The target is a protein from Rhodobacterales bacteria that contains a class I aminoacyl-tRNA synthetase anticodon-binding domain. The site is a mix of helices and loops, with a patch rich in lysine and arginine, a few acidic residues and some exposed hydrophobic side chains.

Target sequence: MALLSHMARLGSSDPVELRGSIDELIEGFDLSKFGSAPTKFDVEDLFPLTARYLHTQPLSAVSSNLDDLGVPAALQEAFWRVIRENITVKGDLAAWWALCRDGAEPWIDDEDKDFVAEAMTLLPGGPYTPETWSQWTSAVKEKTGRKGRGLFQPLRKALTGQTHGPDMGDLMPLMQVIKAKG

Starting binder, a three-helix design of 65 residues: MSRRRRRGLRLFKFFLNLLELLDIDDPETYSFAYRRGPRFDRRDQREMLRRIREAARRQRRRRRQ

Structure prediction before any mutation:
Amino acid sequence: MALLSHMARLGSSDPVELRGSIDELIEGFDLSKFGSAPTKFDVEDLFPLTARYLHTQPLSAVSSNLDDLGVPAALQEAFWRVIRENITVKGDLAAWWALCRDGAEPWIDDEDKDFVAEAMTLLPGGPYTPETWSQWTSAVKEKTGRKGRGLFQPLRKALTGQTHGPDMGDLMPLMQVIKAKG
Amino acid sequence: MSRRRRRGLRLFKFFLNLLELLDIDDPETYSFAYRRGPRFDRRDQREMLRRIREAARRQRRRRRQ
Repeated sequence: MALLSHMARLGSSDPVELRGSIDELIEGFDLSKFGSAPTKFDVEDLFPLTARYLHTQPLSAVSSNLDDLGVPAALQEAFWRVIRENITVKGDLAAWWALCRDGAEPWIDDEDKDFVAEAMTLLPGGPYTPETWSQWTSAVKEKTGRKGRGLFQPLRKALTGQTHGPDMGDLMPLMQVIKAKG
Repeated sequence: MSRRRRRGLRLFKFFLNLLELLDIDDPETYSFAYRRGPRFDRRDQREMLRRIREAARRQRRRRRQ
């Protein structure tokens, strides 16, 4: 939080001071402060190794699981490539495929209801391409004036029901239903 | 929730706040943050800072035009 407070001061209206302060902050930024103090082995620290193993694996490592889930053969390579970084266990495959096949329940905060409704009028019908996310969010930005977090986060939540996940440019081509679109 | 996921989520939220504070609207920088989310690690932190530096420099040039 001290770093964030320092960043708040950098939000001043002095562009020269802001520019120099950003460079100084980045150079002086101590990445070790975001890690834990040295600790004994925690068994949960093995999960990153398991995830790293999975995200490097070819489709053949999970093709039988994708077959069992009913993922069309034509989509399996793209689906695996997009979601393998976002799974910890093989059961996560089912959840991600259901999201793509059936659509996610939208997560829309009250302050975003009108914004999301307007954004959905600008979203074309499927199927989607790798360019759809960037084109759509650019159109929404131009129409509504929202940018940054206030643009990308509500739209991701509306499409996926989640605050994080795969690049939307990679995910949207796999999405067959968008529940928020109605 | 695991200790590692809690650390990752703290870093994720920190960087989202930092992007907002710096008024960064670069789509690729946000996409990286959202993709890593609770899995933010030390390598991700370094990459994120590099992207922020580049995005901030690009925005300063645009704002001077």

All structures and binding effects described here came from modelling, and none is an experimental finding.

## Mutant 1: N17D

Swapping N17 for aspartate in the binder's first helix improved predicted binding. The asparagine had hydrogen-bonded to target R149, and the aspartate formed a salt bridge with it. The two side chains are nearly the same shape, so the added negative charge probably explained the gain. N17D was carried forward.

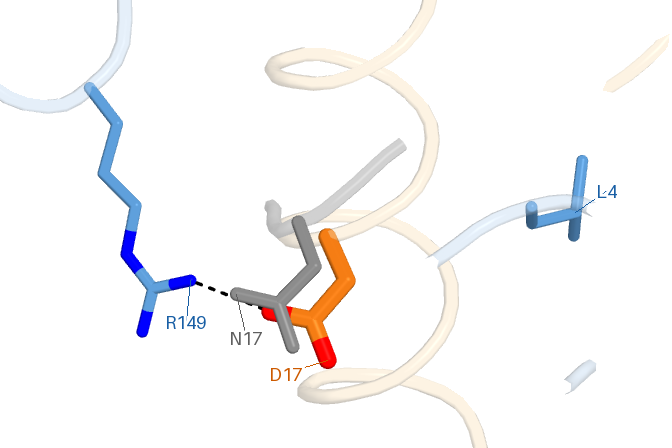
N17D near target L4 and R149, with the old side chain in gray, the new one in orange and target residues in blue. Dashes in these pictures mark polar contacts in a single prediction; only those that persist from model to model count as bonds in the text.

## Mutant 2: R46S

The predicted effect of R46S, in the third helix, was strongly negative. Arginine had rested against target L31, while serine made no lasting contact. Arginine's long carbon stem can cover a hydrophobic neighbor, and serine was probably too short to do so.

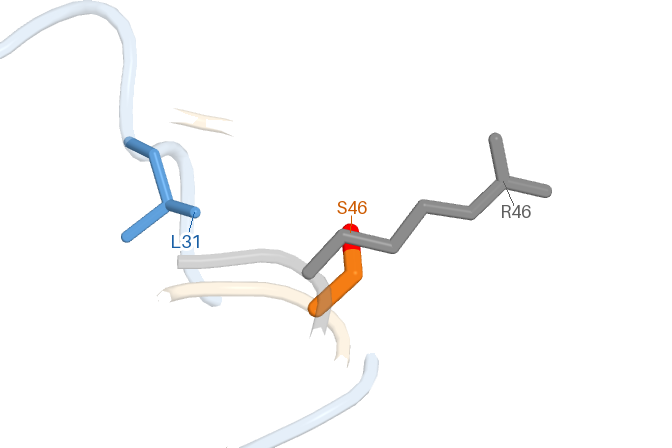
R46S beside target L31.

## Mutant 3: R35L and R46G

Together, R35L and R46G ranked far lower than the best design so far. In the second helix, R35 gave up its salt bridge to target D167, and leucine only grazed the nearby loops. Glycine at 46 lost the contact with target L31. Since shortening R46 had already been costly alone, the share due to R35L was unclear.

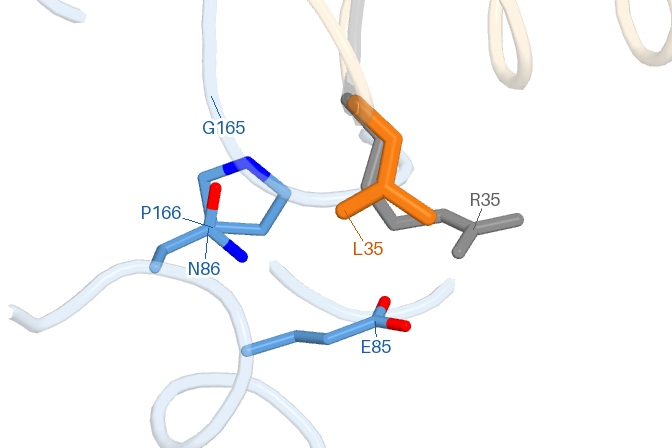
R35L near target E85, N86, G165 and P166, with the old binder overlaid on the new pose.

## Mutant 4: S31H and Q45L

Combining S31H in the second helix with Q45L in the third was predicted to diminish binding sharply. Binder S31 had hydrogen-bonded to target D167, and Q45 had leaned on target L31. The mutant could not be placed reliably on the target, so neither its new contacts nor the responsible swap could be identified.

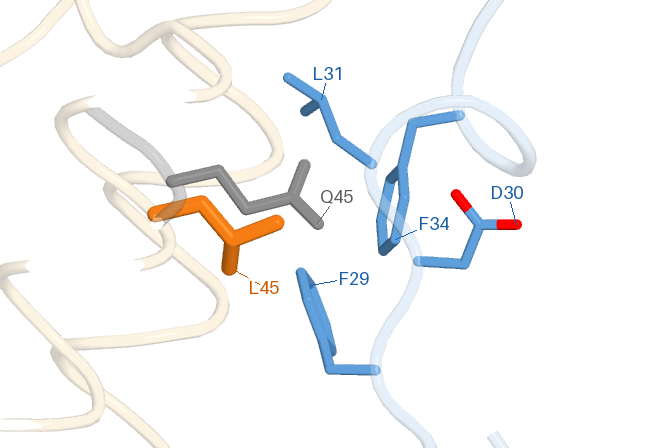
Q45L with target F29, D30, L31 and F34.

## Mutant 5: Q45W and R60V

Predicted binding was greatly reduced with Q45W and R60V, both in the third helix. Tryptophan kept the contact with target L31 and added F29. Valine touched target P15, whereas arginine had lain against V16 and the like-charged R19. These changes looked reasonable on paper, and although binder S31 lost its hydrogen bond to target D167, the contacts did not clearly explain the drop.

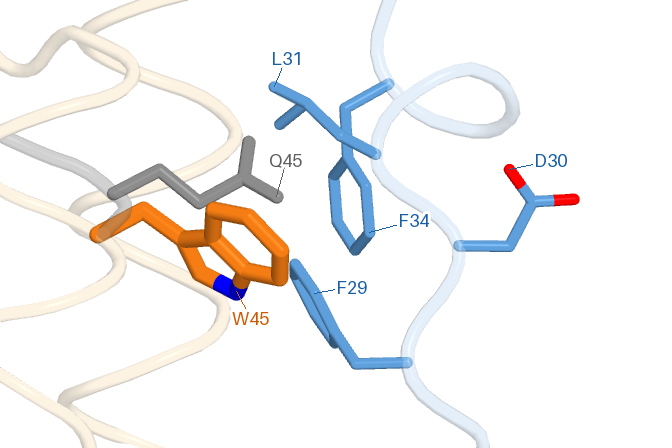
Q45W with target F29, D30, L31 and F34.

## Mutant 6: R53F

R53F, also in the third helix, was predicted to be highly deleterious. Arginine had formed a salt bridge with target D23 and lain against I26. Phenylalanine found no stable partner, the binder shifted, and its L21 lost touch with target M7. The arginine may have helped hold this helix in place.

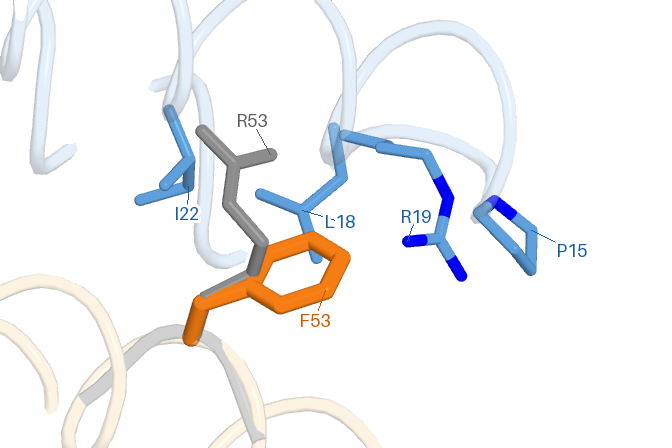
R53F near target P15, L18, R19 and I22, with the old binder overlaid on the new pose.

## Mutant 7: D26S

The D26S mutant ranked lower. Both residues, in the loop before the second helix, only brushed target F152. Elsewhere, binder D25 gained a hydrogen bond to the backbone of target G148, and binder R53 a salt bridge to target E27. The contacts therefore left the decline unexplained.

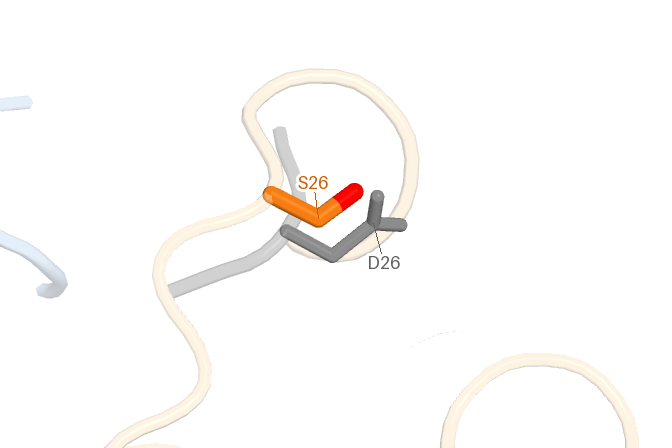
D26S, with no target residue close enough to draw.

## Mutant 8: F12L and Q45T

Pairing F12L with Q45T had a large negative predicted effect. In the first helix, F12 had sat against target H164, a contact leucine did not maintain. Position 45 moved from target L31 to F29. Losing the aromatic contact may have mattered, but every mutant that replaced Q45 had fared badly, always with a second swap present.

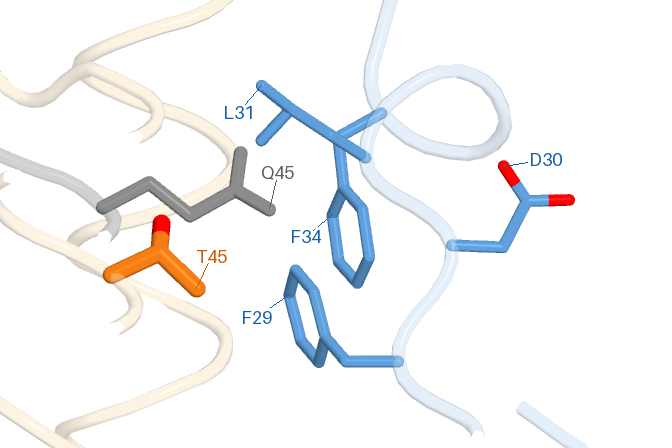
Q45T with target F29, D30, L31 and F34.

## Mutant 9: R5H and L22I

With R5H and L22I in the first helix, predicted binding was reduced. Position 5 had no persistent contact before or after, and position 22 touched target I22 either way. Isoleucine favors helices less than leucine does, but the contacts themselves offered no explanation.

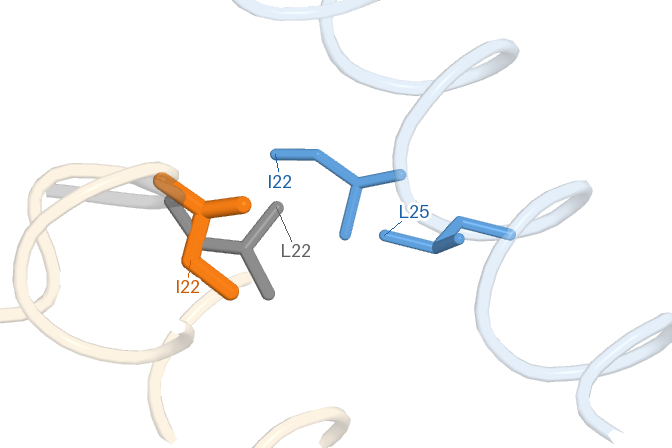
Binder swap L22I beside target I22 and L25.

## Mutant 10: F14Y and P27E

F14Y and P27E together were predicted to boost binding substantially. In the first helix, F14 had nestled against target M1, L4 and F34, whereas tyrosine only skimmed L3. At the start of the second helix, proline had touched target F152. Glutamate kept that contact and added hydrogen bonds to target W133 and S134.

Those new bonds made P27E the likelier source of the gain, though neither swap was tested alone. The hydrogen bond from binder S31 to target D167 vanished here too, so it appeared dispensable. Both swaps joined N17D in the best design so far.

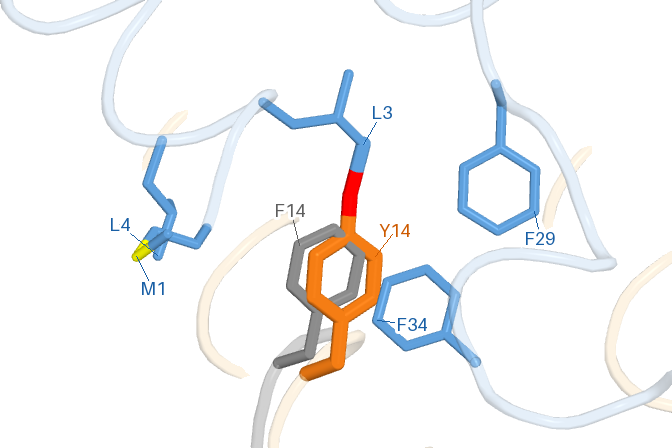
F14Y among target M1, L3, L4, F29 and F34.

## Mutant 11: D17L and D26Y

The D17L and D26Y pair ranked far lower, and the model found no convincing way to seat it. Leucine removed the charge that had paired with target R149, while tyrosine added bulk to a loop that had scarcely met F152. The result fitted a preference for an acid at 17, but replacing D26 had also hurt before.

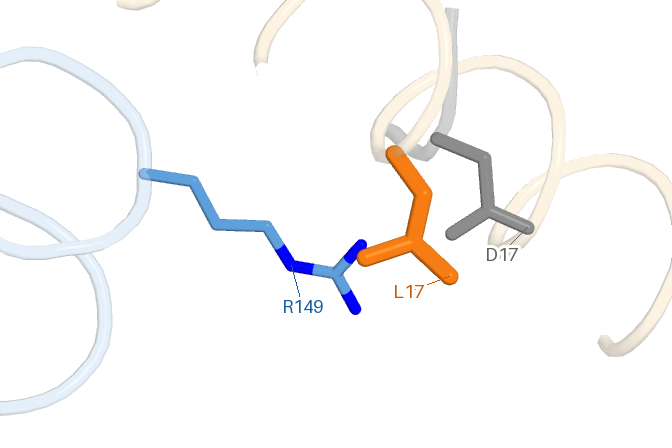
D17L near target R149, with the mutant overlaid on the earlier design's pose.

## Mutant 12: R42M

R42M, in the third helix, was predicted to be roughly neutral. Arginine had no regular partner, and methionine picked up a contact with target G35. That small contact apparently added little, and the swap was not kept.

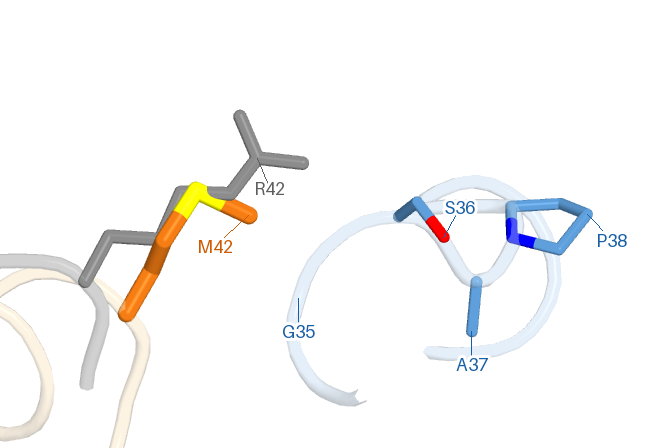
R42M beside target G35, S36, A37 and P38.

## Mutant 13: D25V and Y30N

Predicted binding fell steeply with D25V and Y30N, and the mutant had no dependable pose. Loop residue D25 had formed a salt bridge with target K141 and touched K147. Y30, in the second helix, had lain across target G148, R149 and F152 and hydrogen-bonded to the R149 backbone. Either loss could have been responsible.

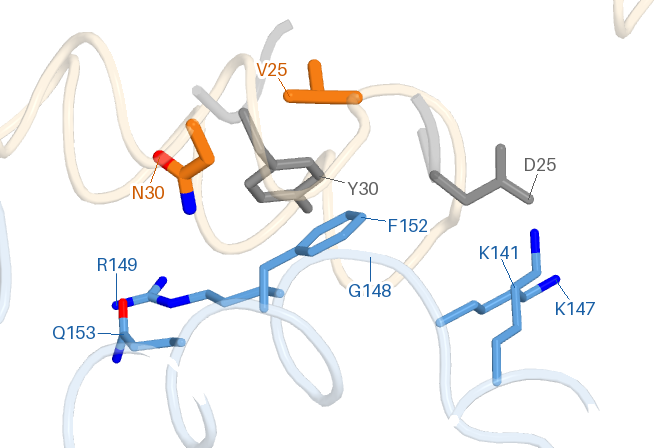
D25V and Y30N near target K141, K147, R149 and F152, with the mutant overlaid on the earlier design's pose.

## Mutant 14: Y30N

On its own, Y30N was predicted to be severely deleterious, again leaving the binder's placement uncertain. Asparagine can form hydrogen bonds, but it probably lacked the reach and broad ring needed to cover target G148, R149 and F152. This swap was enough to account for the previous result, leaving the cost of D25V unknown.

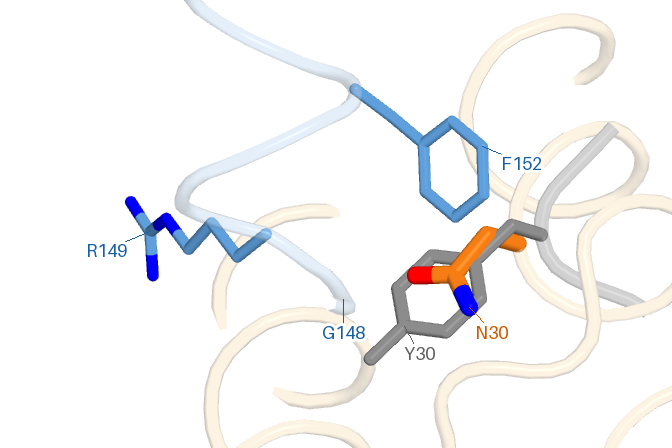
Y30N with target G148, R149 and F152.

## Mutant 15: E20M and Y34F

E20M and Y34F left predicted binding essentially unchanged. In the first helix, methionine traded a salt bridge with target R149 for simple packing. In the second, phenylalanine lost tyrosine's hydrogen bond to target Q153 but still touched Q153, R156 and H164, added F152 and kept the backbone bond to G165. Binder E27 also lost its bond to target W133. The extra packing may have offset the polar losses, and neither swap was kept.

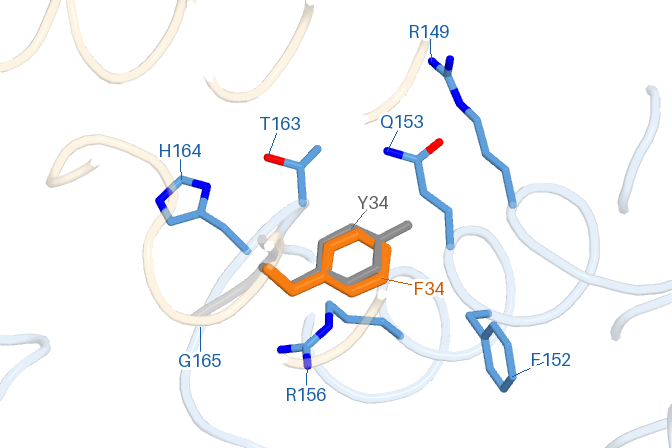
Y34F among target F152, Q153, R156, H164 and G165.

## What the predictions favor

The best design overall was mutant 10, carrying F14Y, N17D and P27E. It ranked far higher than the start and had a confidently modelled interface.

Final sequence: MSRRRRRGLRLFKYFLDLLELLDIDDEETYSFAYRRGPRFDRRDQREMLRRIREAARRQRRRRRQ

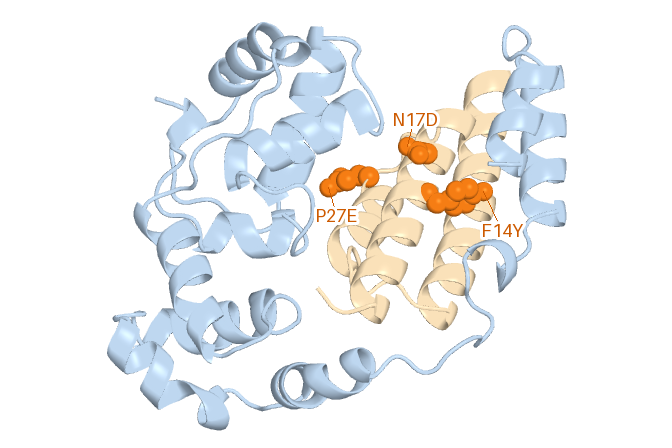
The final complex, with the target in pale blue, the binder in pale orange and the side chains that differ from the start as orange spheres.

The predictions favored a binder built around target R149 and F152. The clearest preferences were aspartate at binder position 17 to pair with R149, and tyrosine at 30 to lie across both residues. Glutamate at 27, reaching target W133 and S134, was favored together with tyrosine at 14. Position 34 accepted either tyrosine or phenylalanine, and the charge at 20 seemed optional, though those two were only changed together.

Around this core, binder D23 and D25 paired with target K147 and K141, binder R35 and R39 with target D167 and E85, and binder F12 packed against target H164. Their individual worth was not isolated.

The predictions argued against shrinking Y30 or replacing D26, R46 or R53, although the last two made no steady target contact in the final model. Swaps at Q45 also called for caution. Adding hydrophobic side chains never raised predicted binding, while both gains involved a new acidic side chain within reach of a charged or hydrogen-bonding partner.